Mutating a minibinder against a PadR family regulator

The target was a PadR family transcriptional regulator from an uncultured Methanobrevibacter species.

Target sequence: MSSKDTELNSDIVKKDKIVQYTVNGISRFLMLWIIMENGPIHGYRLMKQLDKFFENLIDVGSLRKSSASRVYPILKDMENNGLIIGEEKIQDNKKVIFYEITDAGRFLVCYIRDSYQIIRKTEQGALFADFINNEK

Starting binder sequence: MSERARRIIDEALAAGHTHEEAYEIAFAYYEKRMAQLVNQILAVQERGDSPENRREVARLKRKLPKALQESMLLILEYANEAVEQEAEEAQ

Computed backbone of the complex, before any changes:
């Protein structure tokens, strides 16, 4: 086989990595928040809501769609840590797990939100928030 | 990056994990740490309102900011990993 593997363009790969690693870093908080707002919710719908949140980045190719191989281990960690509770139900003769936020999960989401609000009130935090919010 | 986060990542890489997997292991560590603190706070609060219980809640709450800070710094280091990998590929 003549034999160069086709690789992604390095500029595309470069943009994808930086965006992807940044999103991966915040995705655990986003998952917990989505479960708090939308629970009871099963894993497939959670993945759809993550993809909806980032749809403009996914559409332009800067971000990969969420995958079960990444999302379900995170859900297991969160359940083992007591941040969410899973309840197995039978739906259309299939076993489906629905997740809800616990008091500990709600506490953590609100703690992170409140920490941001404290940062935002500093002079530097307010300048950064204005920078981020004034995209026009 | 904290020395603990660095050790977690280095050990995961040595065990054959990818960079993405190594960082996920580190994020899972900080999530677990924060969850443990929150569960302890809630358990003490459920015991009732007393001077002793308020002191214990305060002691536990003082540990949350550092755990959150280390998790946030890990986000930045993970994004920087992508920048460094791109710089090496450009050589």

All structures and effects on binding described here were computed, and none was measured.

The first mutant gave the binder glutamine in place of Glu31, tyrosine in place of Leu68, methionine in place of Tyr78 and aspartate in place of Glu86. Predicted affinity fell sharply. Neutral Gln31 lost glutamate's salt bridge to the target's Arg28 and its contact with Met78 and Leu83. Tyr68 shifted from the target's Tyr111 to Ile112, Met78 gave up a hydrogen bond to Asn24, and Asp86 paired with Lys17. No single mutation could be blamed, and the starting design remained the running best.

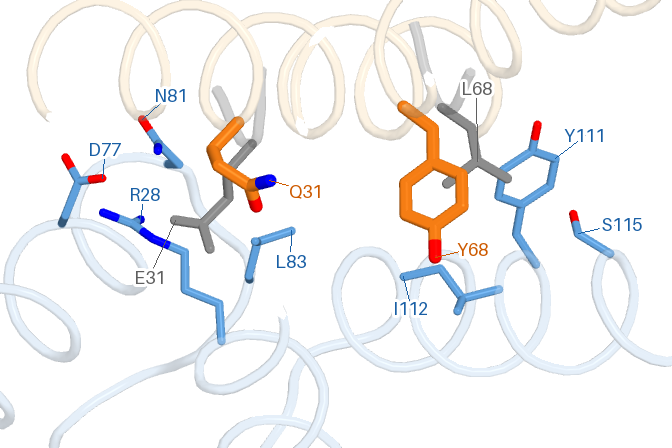
Glutamine in place of Glu31 and tyrosine in place of Leu68 near Arg28, Tyr111 and Ile112, with old side chains gray, new ones orange and target residues blue. Throughout, dashed lines are the polar contacts of just the one model drawn; the discussion ignores those that don't recur across predictions.

Methionine in place of Tyr78, on its own, was predicted to be harmful. Tyrosine, on the binder's third helix, had rested against the target's Tyr21 and hydrogen-bonded to Asn24. Methionine kept only Tyr21, suggesting that a flexible chain was a poor substitute for a ring with a polar tip.

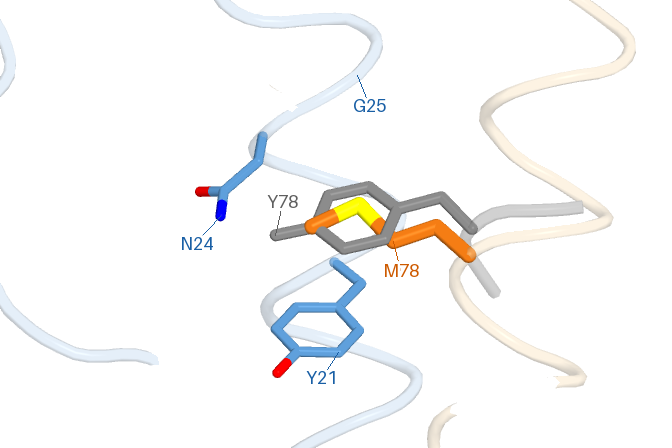
Methionine in place of Tyr78, with the target's Tyr21, Asn24 and Gly25.

A mutant with aspartate in place of Tyr78 and phenylalanine in place of Glu81 underperformed in silico. Both new side chains touched the target's Tyr21, but position 78 again lost Asn24. An aromatic ring at binder position 81 apparently did not compensate.

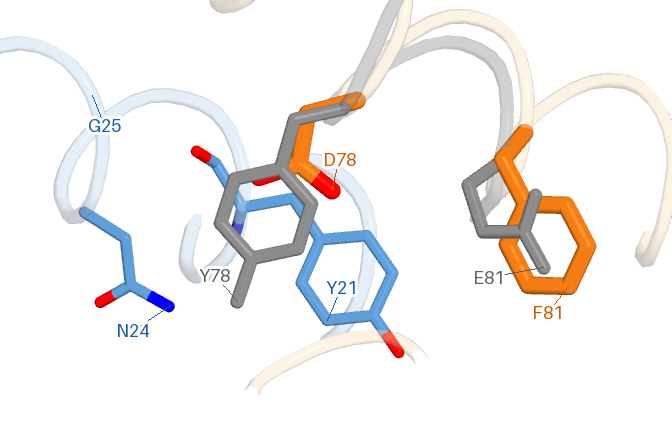
Aspartate in place of Tyr78 and phenylalanine in place of Glu81, near the target's Tyr21 and Asn24.

With serine in place of Val38, on the binder's second helix, predicted affinity fell. Both residues lay against the target's Ala104 and Phe107, but a small hydroxyl-bearing side chain probably suited this nonpolar patch less well. The binder's Tyr78 also lost its hold on Asn24.

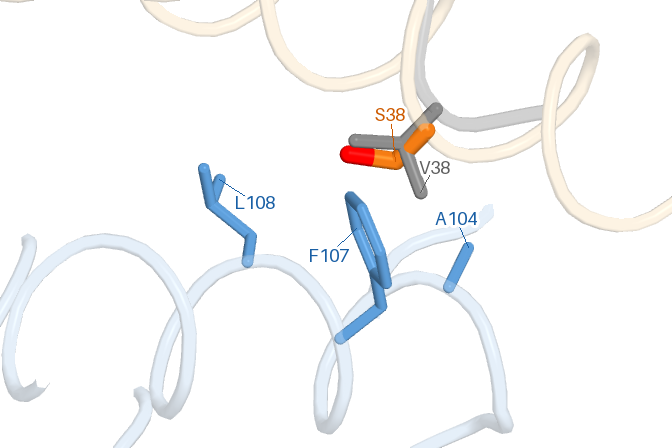
Serine in place of Val38, with the target's Ala104, Phe107 and Leu108.

Glycine in place of Glu24, together with alanine in place of Pro65, was strongly disfavored by the calculation. Glu24 had formed salt bridges with the target's Arg28 and Arg70, whereas glycine only grazed Arg28. Ala65 gained a backbone hydrogen bond to the target's Tyr111. The lost charge pairing and glycine's tendency to loosen helices were plausible causes, though neither mutation was tested alone.

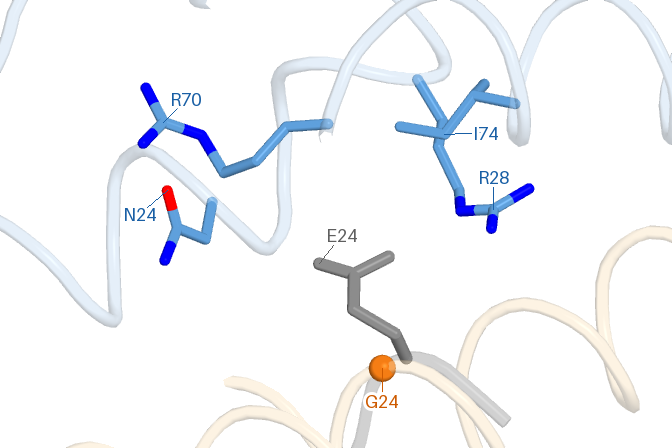
Glycine in place of Glu24, with the target's Arg28 and Arg70.

Valine in place of Ala79 was predicted to be harmless but no improvement, and was not kept. The larger side chain settled against the target's Thr22, which alanine had hardly reached. Meanwhile the binder's Ile75, Tyr78 and Glu81 lost contacts, perhaps cancelling the gain.

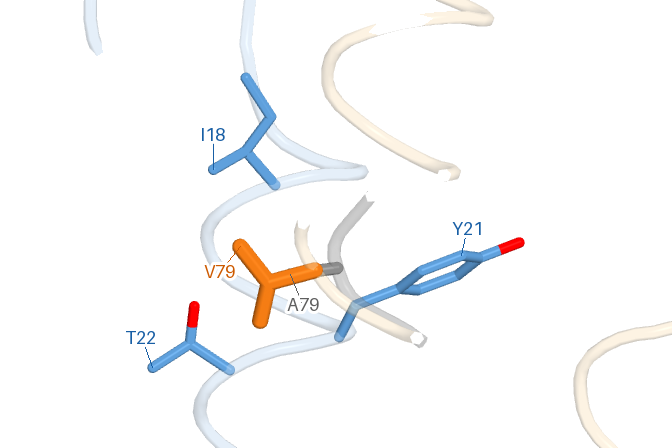
Valine in place of Ala79, with the target's Ile18, Tyr21 and Thr22.

The mutant with tyrosine in place of Ala82 underperformed in silico. The ring met the same target residues as alanine, Lys17, Ile18 and Tyr21, while the binder's Tyr78 came away from Asn24. Extra bulk at this close approach may have displaced the helix.

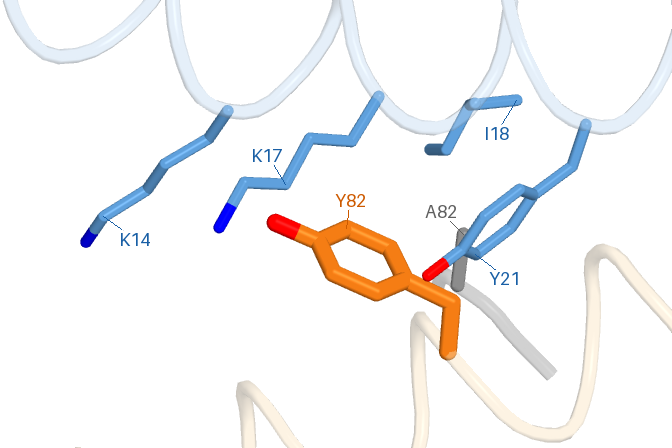
Tyrosine in place of Ala82, with the target's Lys17, Ile18 and Tyr21.

Tyrosine in place of His19 and glutamine in place of Ile75 together raised predicted affinity, and this mutant became the running best. Ile75 had lain against the target's Gly25 and Ile26. Glutamine stayed over Gly25 and hydrogen-bonded to its backbone, which is accessible because glycine has no side chain. Tyr19 brushed the target's Tyr21, where histidine had made no lasting contact, and the binder's Glu31 gained a hydrogen bond to Asn81. The credit could not be divided between the mutations.

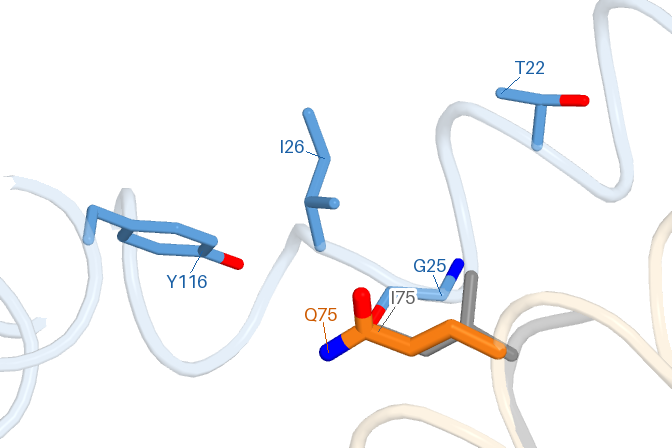
Glutamine in place of Ile75, with the target's Gly25 and Ile26.

Serine in place of Ala28 plus asparagine in place of Leu42 was predicted to be very harmful. Ala28 had sat just within reach of the target's Arg28 and Asp77, and Leu42 against Asp103 and Ala104. The mutant could not be placed reliably on the target, so its contacts offered no explanation. Making a hydrophobic contact polar may have contributed.

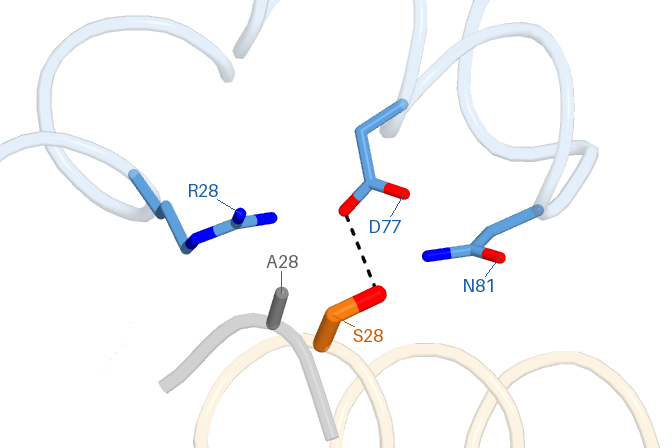
Serine in place of Ala28, with the target's Arg28, Asp77 and Asn81.

The next mutant carried phenylalanine in place of Glu31, methionine in place of Gln45, glutamine in place of Pro65 and phenylalanine in place of Met72. It was disfavored by the calculation. Phe31 reached the target's Leu32 and Leu108 but sacrificed the Arg28 salt bridge and the Asn81 hydrogen bond. Phe72 lost methionine's contact with the target's Tyr116, position 45 stayed off the interface, and Gln65, like proline, only skimmed Tyr111.

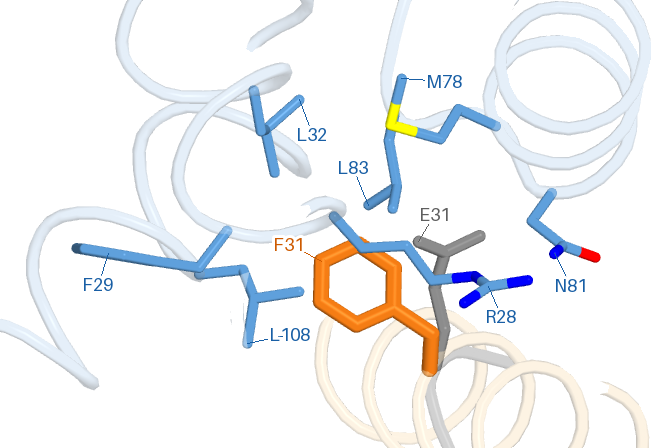
Phenylalanine in place of Glu31, with the target's Arg28, Leu32, Asn81 and Leu108.

Glutamine in place of Pro65, now alone, outperformed the running best in silico and replaced it. Glutamine's amide hydrogen-bonded to the target's Tyr111, something proline's side chain cannot do, and the binder's Val38 gained contact with Leu108. The new bond probably helped. It had been absent from the previous mutant, whose other mutations had evidently masked this benefit.

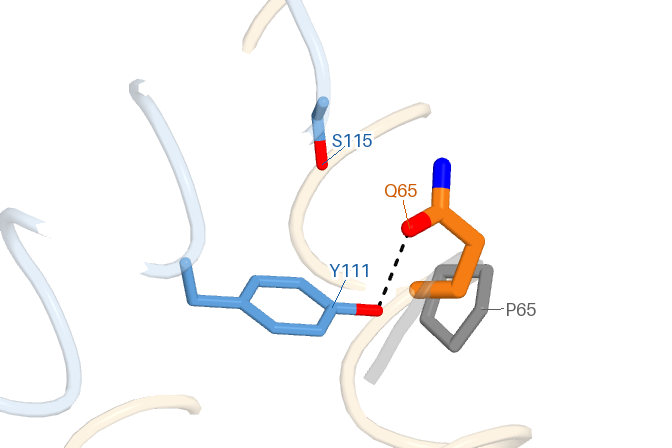
Glutamine in place of Pro65, with the target's Tyr111 and Ser115.

Predicted affinity fell with phenylalanine in place of Glu31 and glutamate in place of Ala87. Position 87 stayed clear of the target. Phe31 spread across the target's Phe29, Leu32, Met78 and Leu108 and removed a negative charge from beside Asp77, yet again forfeited the bonds to Arg28 and Asn81. This suggested, without isolating the effect, that those polar interactions outweighed the extra nonpolar contact.

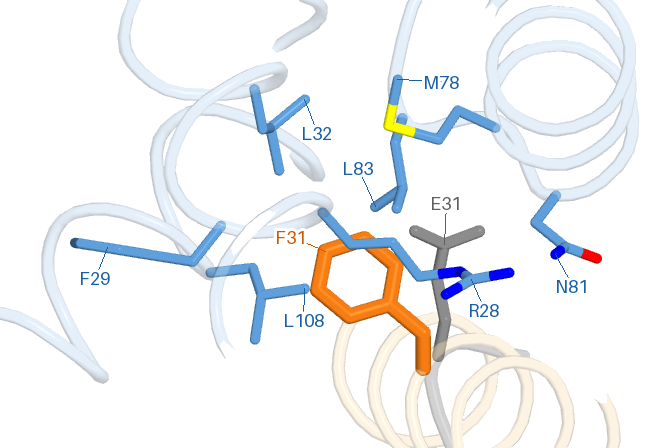
Phenylalanine in place of Glu31, with the target's Arg28, Phe29, Leu32 and Met78.

Alanine in place of Ile41, combined with valine in place of Ala82, was predicted to be harmful. Ala41 no longer reached the target's Phe107, and Val82 kept Tyr21 but lost Lys17 and Ile18. The binder's Glu20 and Glu24 also lost salt bridges to Arg64 and Arg28, respectively. Lost hydrophobic cover, crowding at position 82, or both could have been responsible.

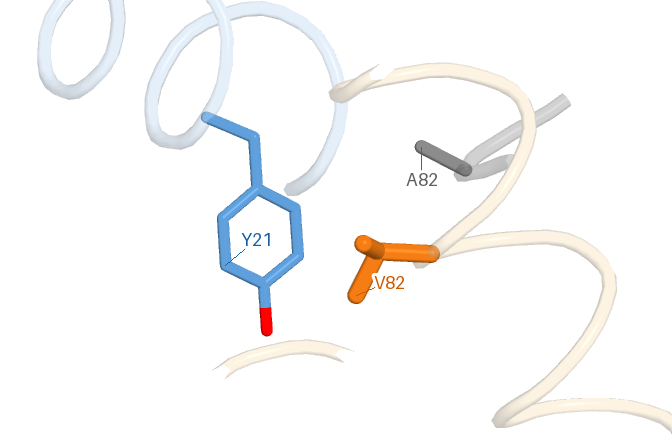
Valine in place of Ala82 beside the target's Tyr21, with the old binder laid onto the new pose.

A mutant with aspartate in place of both Glu20 and Glu31 underperformed by a wide margin in silico. Asp20 lost the salt bridge to the target's Arg64 and scarcely met Tyr21. Asp31 still paired with Arg28 but no longer reached Leu83 or Asn81. Aspartate keeps glutamate's charge on a chain one carbon shorter, so reach seemed to matter at one or both sites.

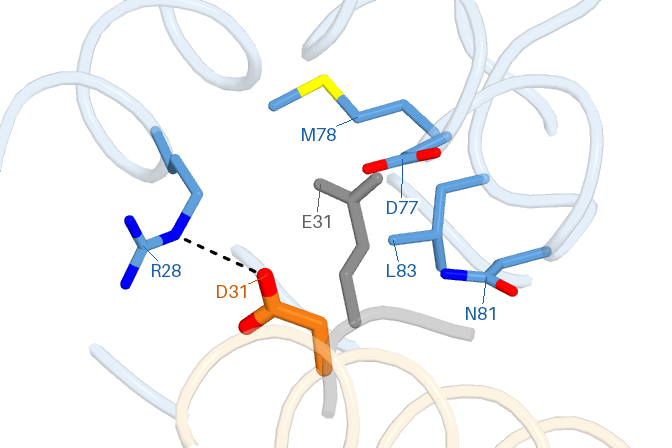
Aspartate in place of Glu31, with the target's Arg28, Asn81 and Leu83.

The calculation disfavored a mutant with threonine in place of Phe27, tryptophan in place of Glu31, leucine in place of Gln75 and tyrosine in place of Val83. Trp31 covered a broad hydrophobic patch of the target, including Phe29, Leu32 and Ile112, but could not form the Arg28 salt bridge. Thr27 traded the target's Gly25 for Arg28, Leu75 gained Thr22 but lost the hydrogen bond to Gly25, and Tyr83 stayed against Ile18. Once more, wider nonpolar contact at position 31 came without a predicted gain.

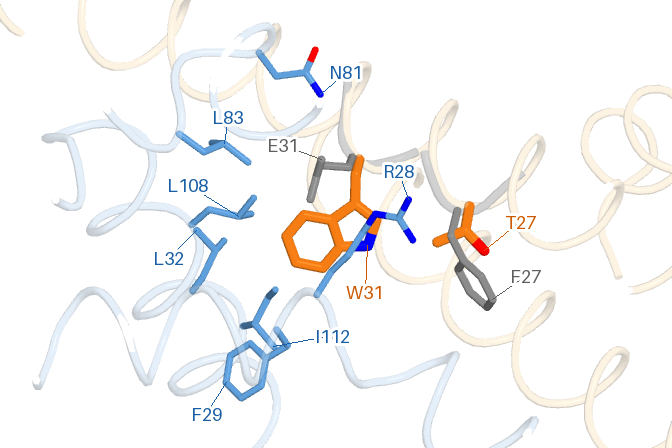
Tryptophan in place of Glu31 and threonine in place of Phe27, near the target's Arg28, Phe29 and Leu32.

Another mutant combined leucine in place of Phe27, leucine in place of Asn39, proline in place of Ala79 and phenylalanine in place of Asn80. It was favored by the calculation and became the running best. Leu27 kept the target's Gly25 and added Arg28. Leu39 and Pro79 turned glancing contacts into closer ones with Ala104 and Tyr21, respectively, and Phe80 reached Ile18, which asparagine had not. The binder's Glu20 and Tyr23 also gained interactions with Tyr21, while Glu31 lost its bond to Asn81 but kept its salt bridge. Better nonpolar fit probably helped, though no mutation could be singled out.

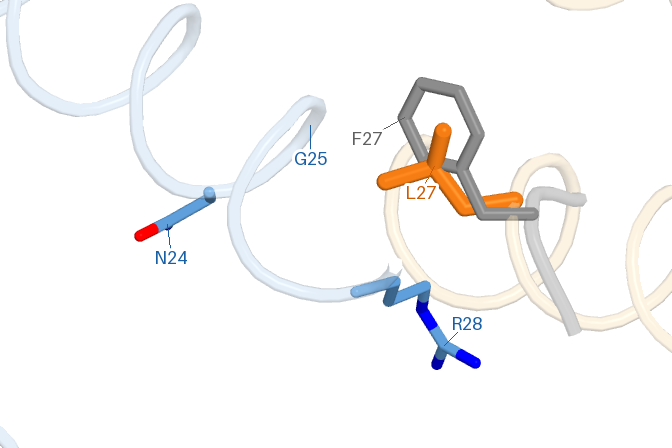
Leucine in place of Phe27, with the target's Asn24, Gly25 and Arg28.

With methionine in place of Leu68, glutamate in place of Pro79, isoleucine in place of Val83 and asparagine in place of Glu86, predicted affinity fell steeply. Met68 added contact with the target's Ser115, and Glu79 hydrogen-bonded to Thr22. However, Ile83 kept only Ile18, where valine had also met Lys14, Lys17 and Tyr21. Asn86 lost the Lys17 salt bridge and the Tyr21 hydrogen bond, and the binder's Tyr23 left Tyr21 and Gly25. These losses around Tyr21 likely outweighed the gains.

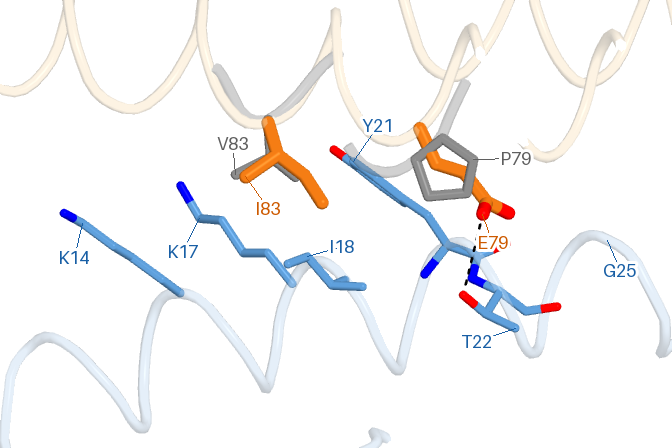
Isoleucine in place of Val83 and glutamate in place of Pro79, near the target's Ile18, Tyr21 and Thr22.

Serine in place of Thr18, lysine in place of Glu46, isoleucine in place of Gln75 and lysine in place of Gln85 left predicted affinity essentially unchanged, and were not kept. Binder positions 18, 46 and 85 did not engage the target. Ile75 lay against the target's Gly25 much as glutamine had. Glutamine's hydrogen bond there was already absent from the running best, so it appeared dispensable by this stage.

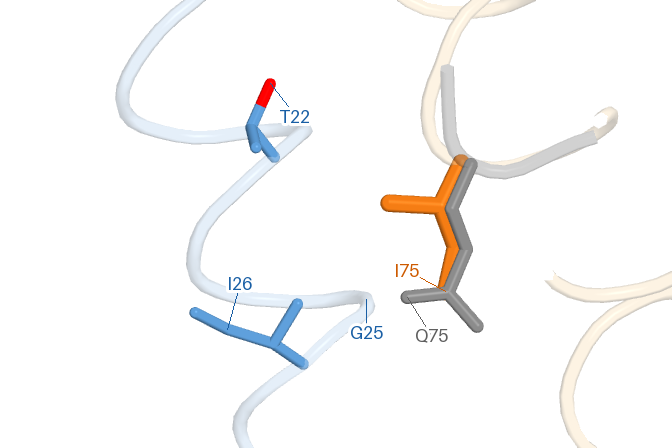
Isoleucine in place of Gln75, with the target's Thr22, Gly25 and Ile26.

The overall best design therefore carried Tyr19, Leu27, Leu39, Gln65, Gln75, Pro79 and Phe80. It far outperformed the starting design in silico, with a confidently predicted interface.

Final binder sequence: MSERARRIIDEALAAGHTYEEAYEIALAYYEKRMAQLVLQILAVQERGDSPENRREVARLKRKLQKALQESMLLQLEYPFEAVEQEAEEAQ

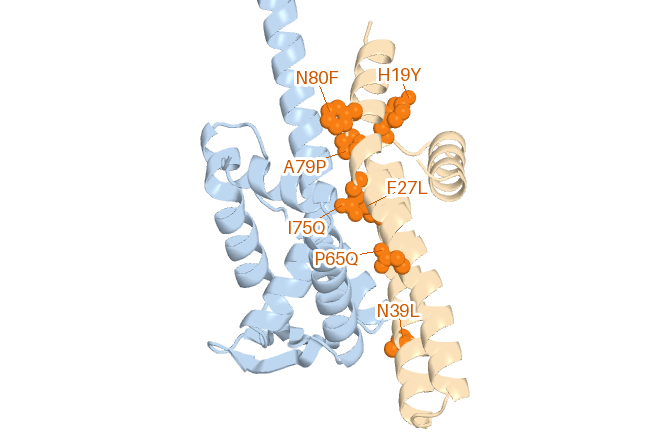
The whole final complex, with the target pale blue, the binder pale orange and the side chains that differ from the start as orange spheres.

For this target, the predictions favored hydrophobic cover from binder positions 34, 38, 39, 41 and 42 over the target's Ala104, Phe107 and Leu108. Nearby, they favored the binder's Leu64 and Leu68 against Tyr111, with glutamine at position 65 to hydrogen-bond to it. Around the target's Ile18, Tyr21 and Gly25, they favored a close, largely nonpolar fit from the binder's Tyr23, Leu27, Tyr78, Pro79, Phe80, a small Ala82 and Val83. Position 75 appeared to accept glutamine or isoleucine.

The favored designs also met the target's positive charges with glutamates: binder position 24 faced Arg28 and Arg70, position 31 faced Arg28, and positions 84 and 86 faced Lys14 and Lys17. Every mutant that replaced Glu31 was disfavored, although each carried other mutations too. The clearest things to avoid, each tested alone, were serine at binder position 38, methionine at 78 and bulky tyrosine at 82. With less certainty, the predictions also argued against shortening or neutralizing the interface glutamates, even in exchange for more hydrophobic contact.